Engineer: What are we starting from, and how does it sit?

Analyst: The target is a flavodoxin domain-containing protein from Bacillaceae, or possibly one domain of it: MNILIAYASKSGTTETCVHILEQDFNGHAKLVDLTHTDPSLDAYDTVLIGGPIRYGKLHSSVKKFVKNHLKDFKQKEVGLFICCADVGNAEKYFQTNFPDELLEQATAIDCFGGEIRSHALGIFEKFIAKIALKSYPADQQPSILKDNIHIFADRVEAT

The starting design is an 86-residue minibinder: QKKLKKKEKVLIITKKEAENIKENYPEFYKALFGGQLPFKPYVVDEEEEGEFEEGEEVFTMKDYIENFLEEEEIDLDVDELLAHLQ

Modelled complex:
Amino acid sequence: MNILIAYASKSGTTETCVHILEQDFNGHAKLVDLTHTDPSLDAYDTVLIGGPIRYGKLHSSVKKFVKNHLKDFKQKEVGLFICCADVGNAEKYFQTNFPDELLEQATAIDCFGGEIRSHALGIFEKFIAKIALKSYPADQQPSILKDNIHIFADRVEAT
Amino acid sequence: QKKLKKKEKVLIITKKEAENIKENYPEFYKALFGGQLPFKPYVVDEEEEGEFEEGEEVFTMKDYIENFLEEEEIDLDVDELLAHLQ
């Protein structure tokens, strides 16, 4: 099983999530950042595709990758994921950001959540993170849903 | 010779924002006005545009917050965050 994890992220939640996901495959997965390249799918039996949601929209590099390779996915195992703190709207985000054909084909679909990282930030970034956290109830802070990532990986491996 | 410097980056902030930051985020205020950041503050009244030399890269608090939210993949409205600085 040769797995491609095709994602778009610079340094946010999605980067953390895909590294957790990659570790579940024990060296059988390759991470490719779609902001830098448009990879060939030929070497991979399984393609896992995802990225962050902002203003209800999936990252444009992910959407472009899906559009460019839509016919190529038909002969692959497909998993789809999104990263966002707005977990309650995840189904809507999948429906509005991925083609229906791909959603029907995919054997693993889930939201990985999101977090606001503060411990690795400089003073300026910590300032913005503090302001951003005021938009969430104190008992409902955004987090990465690691269980969702592991369940997603289990679904991929069971297929 | 000294290493070449990039364009100087200038953060435009309003007096109201600066006062809020001083009162509620004093560590950031000290870093910002103490020269500890890779940009310098320029305080204006009511978000009016200043006049700057061609070699200056100018941005607002809104510009910076929006860029940070994009880079950190935080799906929040930048205007809601700005309201906390008013």

All structures and binding effects here are computed, not measured. The binder's Ile21, Tyr25, Phe28, Phe39, Met61, Tyr64, Phe68 and Leu85 gather around a target helix bearing Phe124, Phe127, Ile128 and Ile131. A binder loop running from Glu73 to Leu76 reaches the target's loops around Ser9, Arg54 and Tyr136.

Engineer: What does Glu27Asp do in the binder's second helix?

Analyst: It makes a poorer predicted binder. Glu27 only grazes the target's Ile123, and the variant has no reliable placement, so the contacts don't explain this. Aspartate's weaker preference for helices may matter.

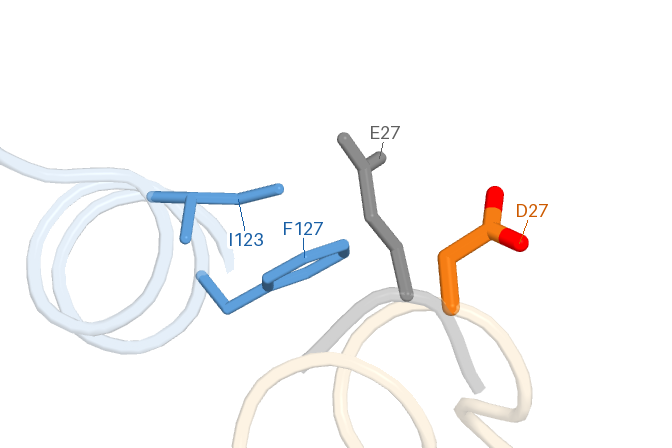
Glu27Asp near the target's Ile123 and Phe127, with the old side chain gray, the new one orange and target residues blue. These views use one predicted model apiece and draw its polar contacts as dashes; only those that persist from model to model count as bonds in the text.

Engineer: And Phe28Val, Phe68Tyr and Leu76Phe together?

Analyst: They are predicted to destabilize the complex greatly. Phe28 originally lies against the target's Ile123, Phe124 and Phe127, Phe68 against its Glu125 and Ile128, and Leu76 against its Ala132, Ser135 and Tyr136. All three change shape and the pose becomes uncertain, but none can be singled out.

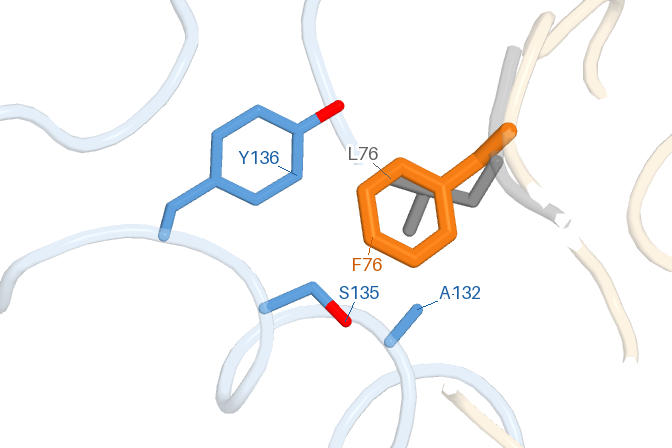
Leu76Phe, laid onto the earlier pose, with the target's Ala132, Ser135 and Tyr136.

Engineer: What about Phe39Leu, Val78Leu and Leu85Met?

Analyst: That variant is a poorer predicted binder. In the parent sequence, Phe39 meets the target's Phe124, Val78 brushes its Tyr55, and Leu85 rests on its Phe127 and Ile131. No dependable pose emerges, although all three positions stay hydrophobic, which suggests that shape matters too.

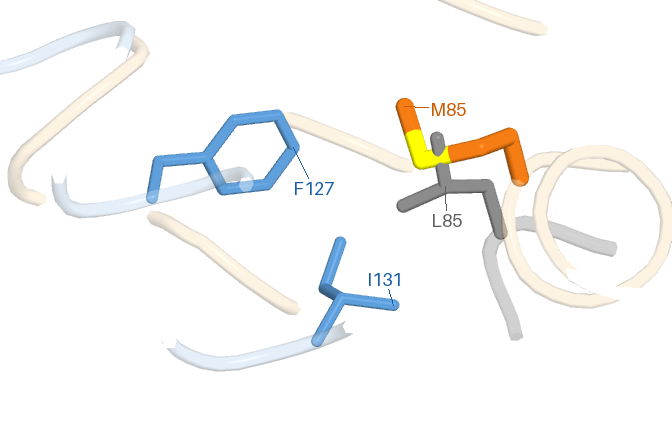
Leu85Met beside the target's Phe127 and Ile131.

Engineer: How does Phe68Leu fare alone?

Analyst: The complex is predicted to be strongly destabilized. The new contacts are unclear, but leucine probably cannot cover the target's Glu125 and Ile128 as the broad ring does.

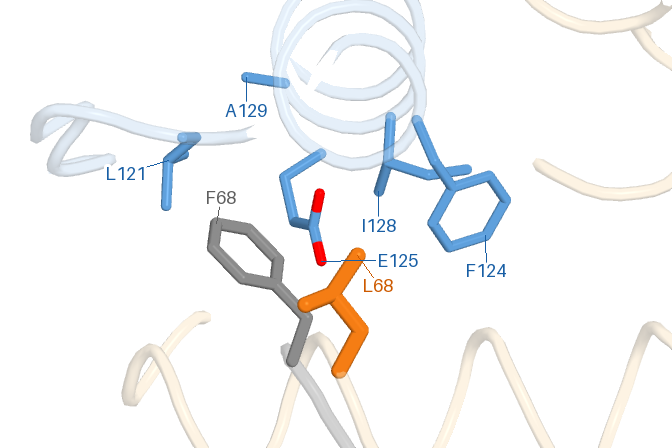
Phe68Leu with the target's Leu121, Phe124, Glu125, Ile128 and Ala129.

Engineer: And Phe39Tyr?

Analyst: It gives a much poorer predicted binder, with no settled pose. Phe39 sits in a binder loop against the target's Phe124, where an added hydroxyl may be crowded or lack a hydrogen-bond partner.

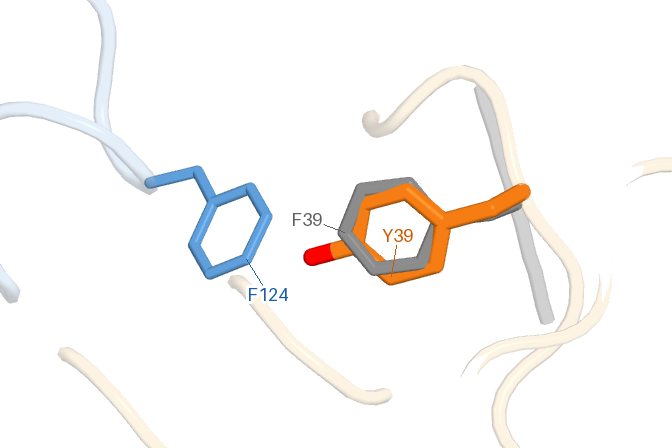
Phe39Tyr, laid onto the earlier pose, beside the target's Phe124.

Engineer: What happens with Glu73Arg?

Analyst: A large destabilization of the complex is predicted. Glu73 hydrogen-bonds to the target's Ser9 and Thr14 and to the backbone of its Thr13 and Thr14. Arginine cannot be placed reliably; I infer that a long, positive donor is ill suited to a site that offers hydrogen bonds to a carboxylate.

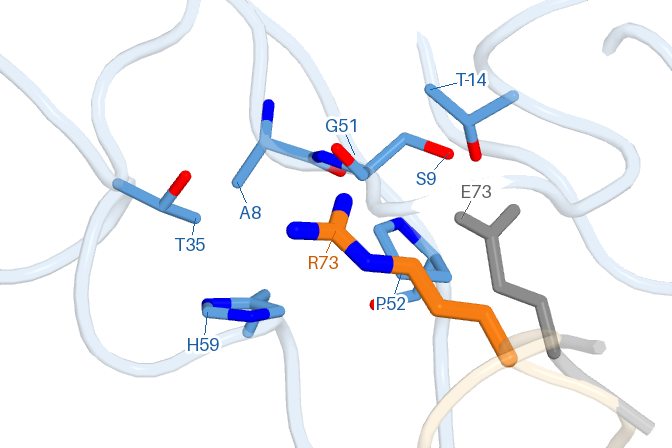
Glu73Arg, laid onto the earlier pose, near the target's Ser9, Thr14 and Pro52.

Engineer: Take Ile21Leu, Tyr25Phe and Met61Leu.

Analyst: The result is a far poorer predicted binder. All three original residues touch the target's Phe127, and Tyr25 also meets its Ile131 and hydrogen-bonds to its Lys134. Phenylalanine lacks the hydroxyl and both leucines reshape the packing, but with the pose unresolved, their separate effects are unknown.

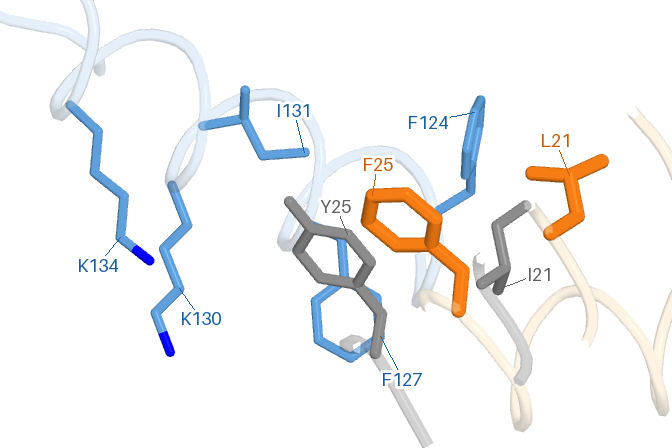
Tyr25Phe and Ile21Leu near the target's Phe127, Ile131 and Lys134.

Engineer: What does Ile65Arg do in the third helix?

Analyst: It is predicted to destabilize the complex severely. Ile65 leans on the target's Ile128, and no clear arrangement appears with arginine. A charge may be costly at that nonpolar contact.

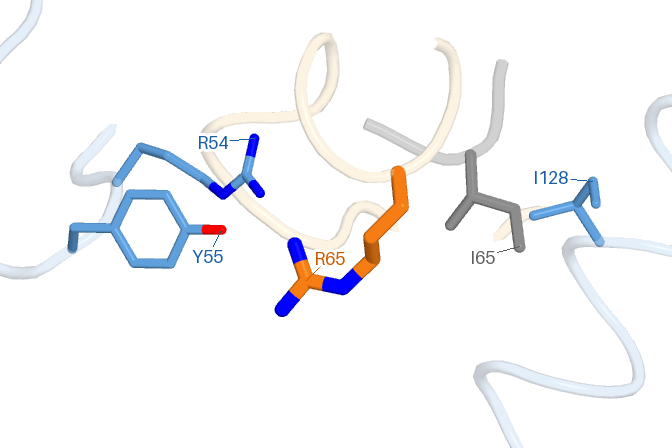
Ile65Arg, laid onto the earlier pose, with the target's Arg54, Tyr55 and Ile128.

Engineer: And Tyr64Val, Glu66Pro and Ile74Tyr?

Analyst: Together they make a much poorer predicted binder, whose placement is uncertain. Tyr64 originally contacts the target's Phe124, Glu125 and Ile128, Glu66 skims its Arg54 and Tyr55, and Ile74 meets its Arg54 and Ile116. Proline could disrupt the binder's third helix, though this trial does not isolate it.

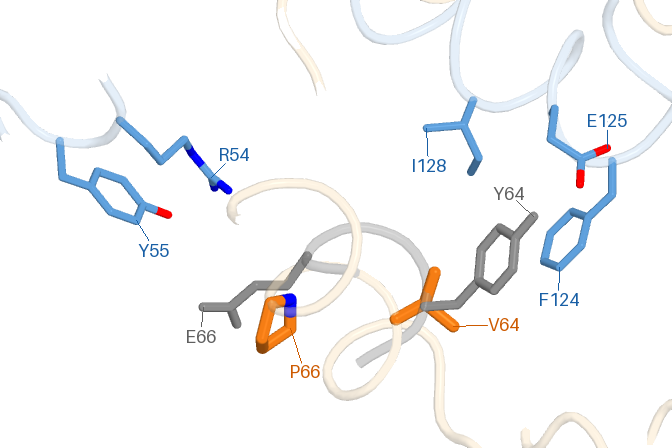
Tyr64Val and Glu66Pro, laid onto the earlier pose, near the target's Arg54, Tyr55, Phe124, Glu125 and Ile128.

Engineer: How about Glu73Tyr?

Analyst: This is predicted to destabilize the complex greatly, again leaving no trustworthy pose. Like arginine, tyrosine is bulky and presumably cannot reproduce the carboxylate's hydrogen bonds around the target's Ser9 and Thr14.

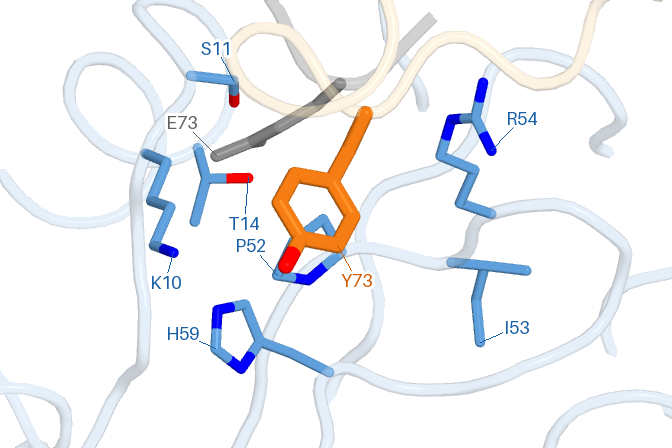
Glu73Tyr near the target's Lys10, Ser11, Thr14 and Pro52.

Engineer: What comes of Tyr64Arg?

Analyst: It is a better predicted binder and becomes the parent sequence. Arginine keeps the contact with the target's Phe124 but gives up tyrosine's packing on its Ile128 and hydrogen bond to its Glu125. The binder's Glu73 gains packing against the target's Ser9. A positive charge near the target's Glu125 might help, but no salt bridge appears, so the contacts offer little explanation.

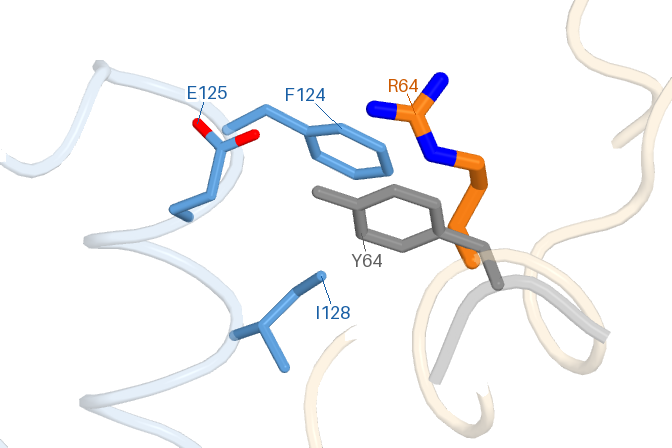
Tyr64Arg with the target's Phe124, Glu125 and Ile128.

Engineer: On that background, what about Glu27Ser, Glu72Gln and Glu80Ile?

Analyst: They are predicted to stabilize the complex, and all are carried forward. Position 27 has no steady target contact before or after, and position 80 still just brushes the target's Ser135. Gln72 exchanges a salt bridge with the target's Arg117 for light contacts there and around its Ser11. The binder's Leu69 now meets the target's Arg54, and Asp77 and Val78 engage its Tyr55, while Ile74 loses a backbone hydrogen bond to its Arg54. Removing negative charge may help, but no single replacement earns the credit.

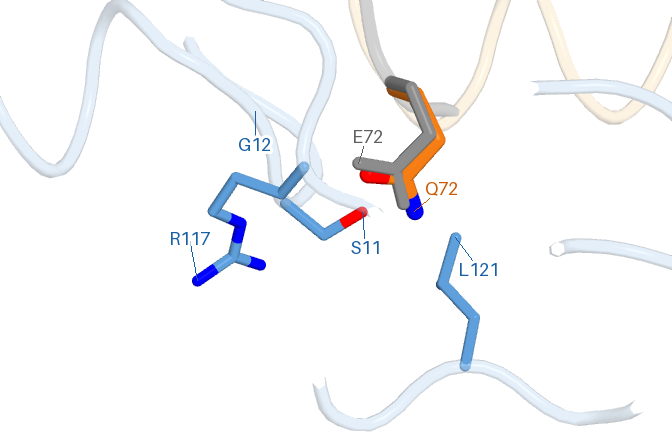
Glu72Gln near the target's Ser11, Gly12, Arg117 and Leu121.

Engineer: And Ile21Leu, Phe28His and Gln72Glu?

Analyst: That is a far poorer predicted binder, even though Glu72 restores the salt bridge to the target's Arg117. Leu21 still touches the target's Phe127, as does His28, which shifts from its Phe124 to its Ile123. Polar histidine may suit this greasy patch badly, but the other replacements could contribute.

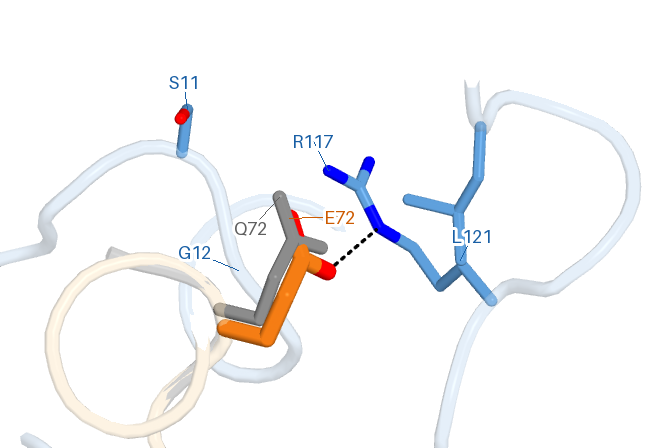
Gln72Glu near the target's Ser11, Gly12, Arg117 and Leu121.

Engineer: What does Val78Trp do in the fourth helix?

Analyst: The complex is predicted to be stabilized, so this becomes the parent sequence. Valine's backbone hydrogen bond to the target's Tyr55 gives way to a glancing contact. Elsewhere, the binder's Phe68 and Gln72 gain packing on the target's Ile116, and Gln72 forms a backbone hydrogen bond with its Thr13. The binder's Tyr25, Ile65 and Glu66 lose interactions with the target's Lys134, Ile128 and Arg54, respectively. The benefit seems indirect, perhaps from reseating the neighboring binder loop.

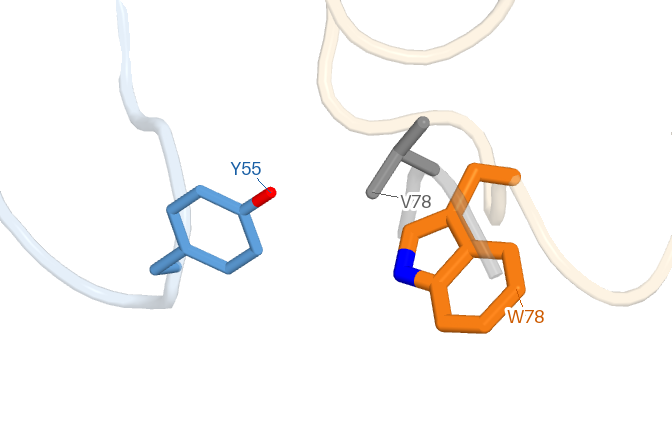
Val78Trp beside the target's Tyr55.

Engineer: What about Phe39Tyr, Glu73Leu and Leu85Met?

Analyst: They yield a much poorer predicted binder without a dependable pose. Leucine cannot make Glu73's hydrogen bonds, now to the target's Ser9 and the backbone of its Lys10 and Gly12. The contacts of Phe39 with the target's Phe124 and of Leu85 with its Phe127 and Ile131 may also suffer. Phe39Tyr was unfavorable alone, so the loss cannot be pinned on position 73.

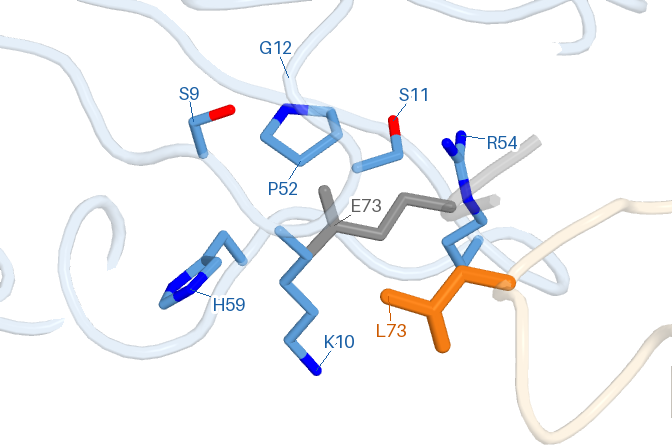
Glu73Leu near the target's Ser9, Lys10, Gly12 and Pro52.

Engineer: And Leu76Ala?

Analyst: Strong destabilization of the complex is predicted. Leu76 by now nestles against the target's Ile116, Tyr136 and Pro142, whereas alanine only skims its Tyr55, Ser135 and Tyr136. The backbone bond between the binder's Gln72 and the target's Thr13 also disappears. A methyl group seems too small to anchor the loop.

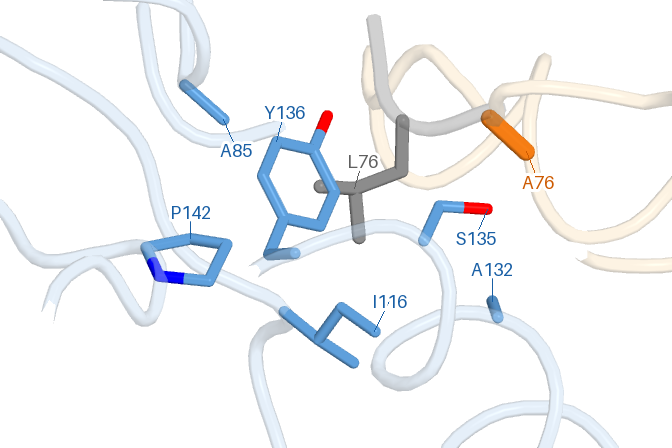
Leu76Ala with the target's Ile116, Ser135, Tyr136 and Pro142.

Engineer: How does Leu76Ile compare?

Analyst: It too is a far poorer predicted binder than the parent sequence. Isoleucine rests on the target's Ala132 instead of leucine's partners, and the binder's Gln72 again loses its backbone bond. Since the two side chains are the same size, this site appears to need leucine's shape and reach.

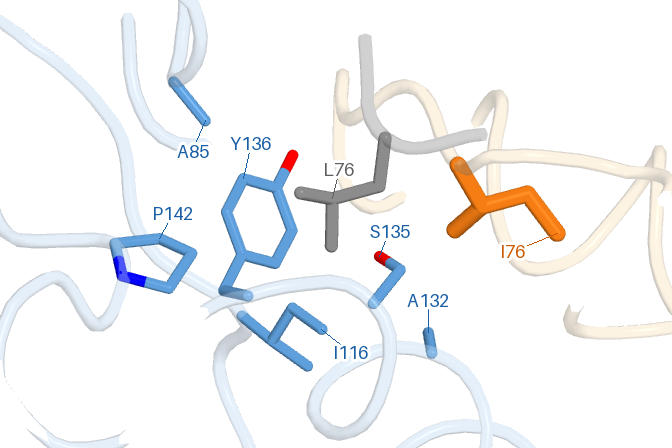
Leu76Ile with the target's Ile116, Ala132, Tyr136 and Pro142.

Engineer: What about Glu71Tyr in the third helix?

Analyst: It is predicted to destabilize the complex greatly. Packing on the target's Ser11 replaces a backbone hydrogen bond to it. The binder's Gln72 loses its hold on the target's Thr13 and Ile116, and Glu73 its bond to the target's Gly12. Despite some new contacts elsewhere, the ring seems to unsettle this polar network.

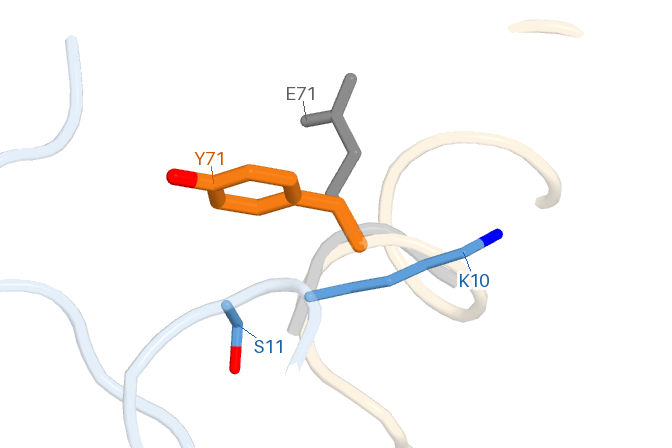
Glu71Tyr beside the target's Lys10 and Ser11.

Engineer: Which design comes out best?

Analyst: The one carrying Glu27Ser, Tyr64Arg, Glu72Gln, Val78Trp and Glu80Ile. It is a far better predicted binder than the starting design, with a confidently modelled interface: QKKLKKKEKVLIITKKEAENIKENYPSFYKALFGGQLPFKPYVVDEEEEGEFEEGEEVFTMKDRIENFLEEQEIDLDWDILLAHLQ

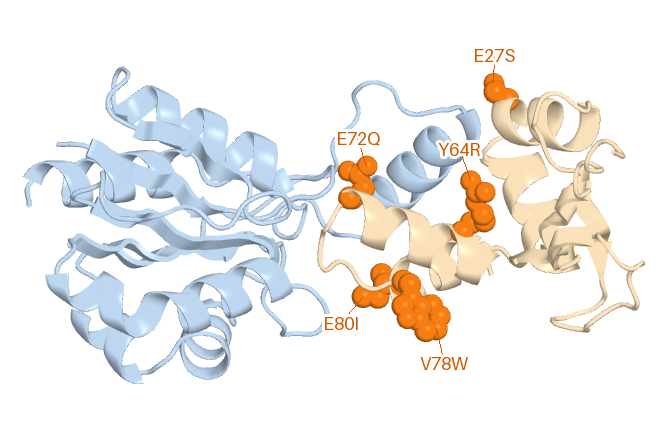
The final complex, with the target pale blue, the binder pale orange and side chains that differ from the start as orange spheres.

Engineer: So what does this target want from a binder?

Analyst: The predictions favor close hydrophobic packing around the target's Phe124, Phe127, Ile128 and Ile131. The binder's Phe39 and Phe68 have the most direct support, and Ile21, Tyr25, Phe28, Met61, Leu81 and Leu85 complete that surface. They also favor glutamate at binder position 73, accepting hydrogen bonds from the target's Ser9 loop, and leucine at 76, reaching the target's Ile116, Tyr136 and Pro142.

Around those anchors, the binder's Arg64 and Trp78 are each favored, while Ser27, Gln72 and Ile80 are supported only as a group. The predictions argue against a hydroxyl on the ring at binder position 39, arginine at 65, leucine at 68, tyrosine at 71, losing the carboxylate at 73, and shrinking or rebranching Leu76. Even conservative replacements are risky at the anchors.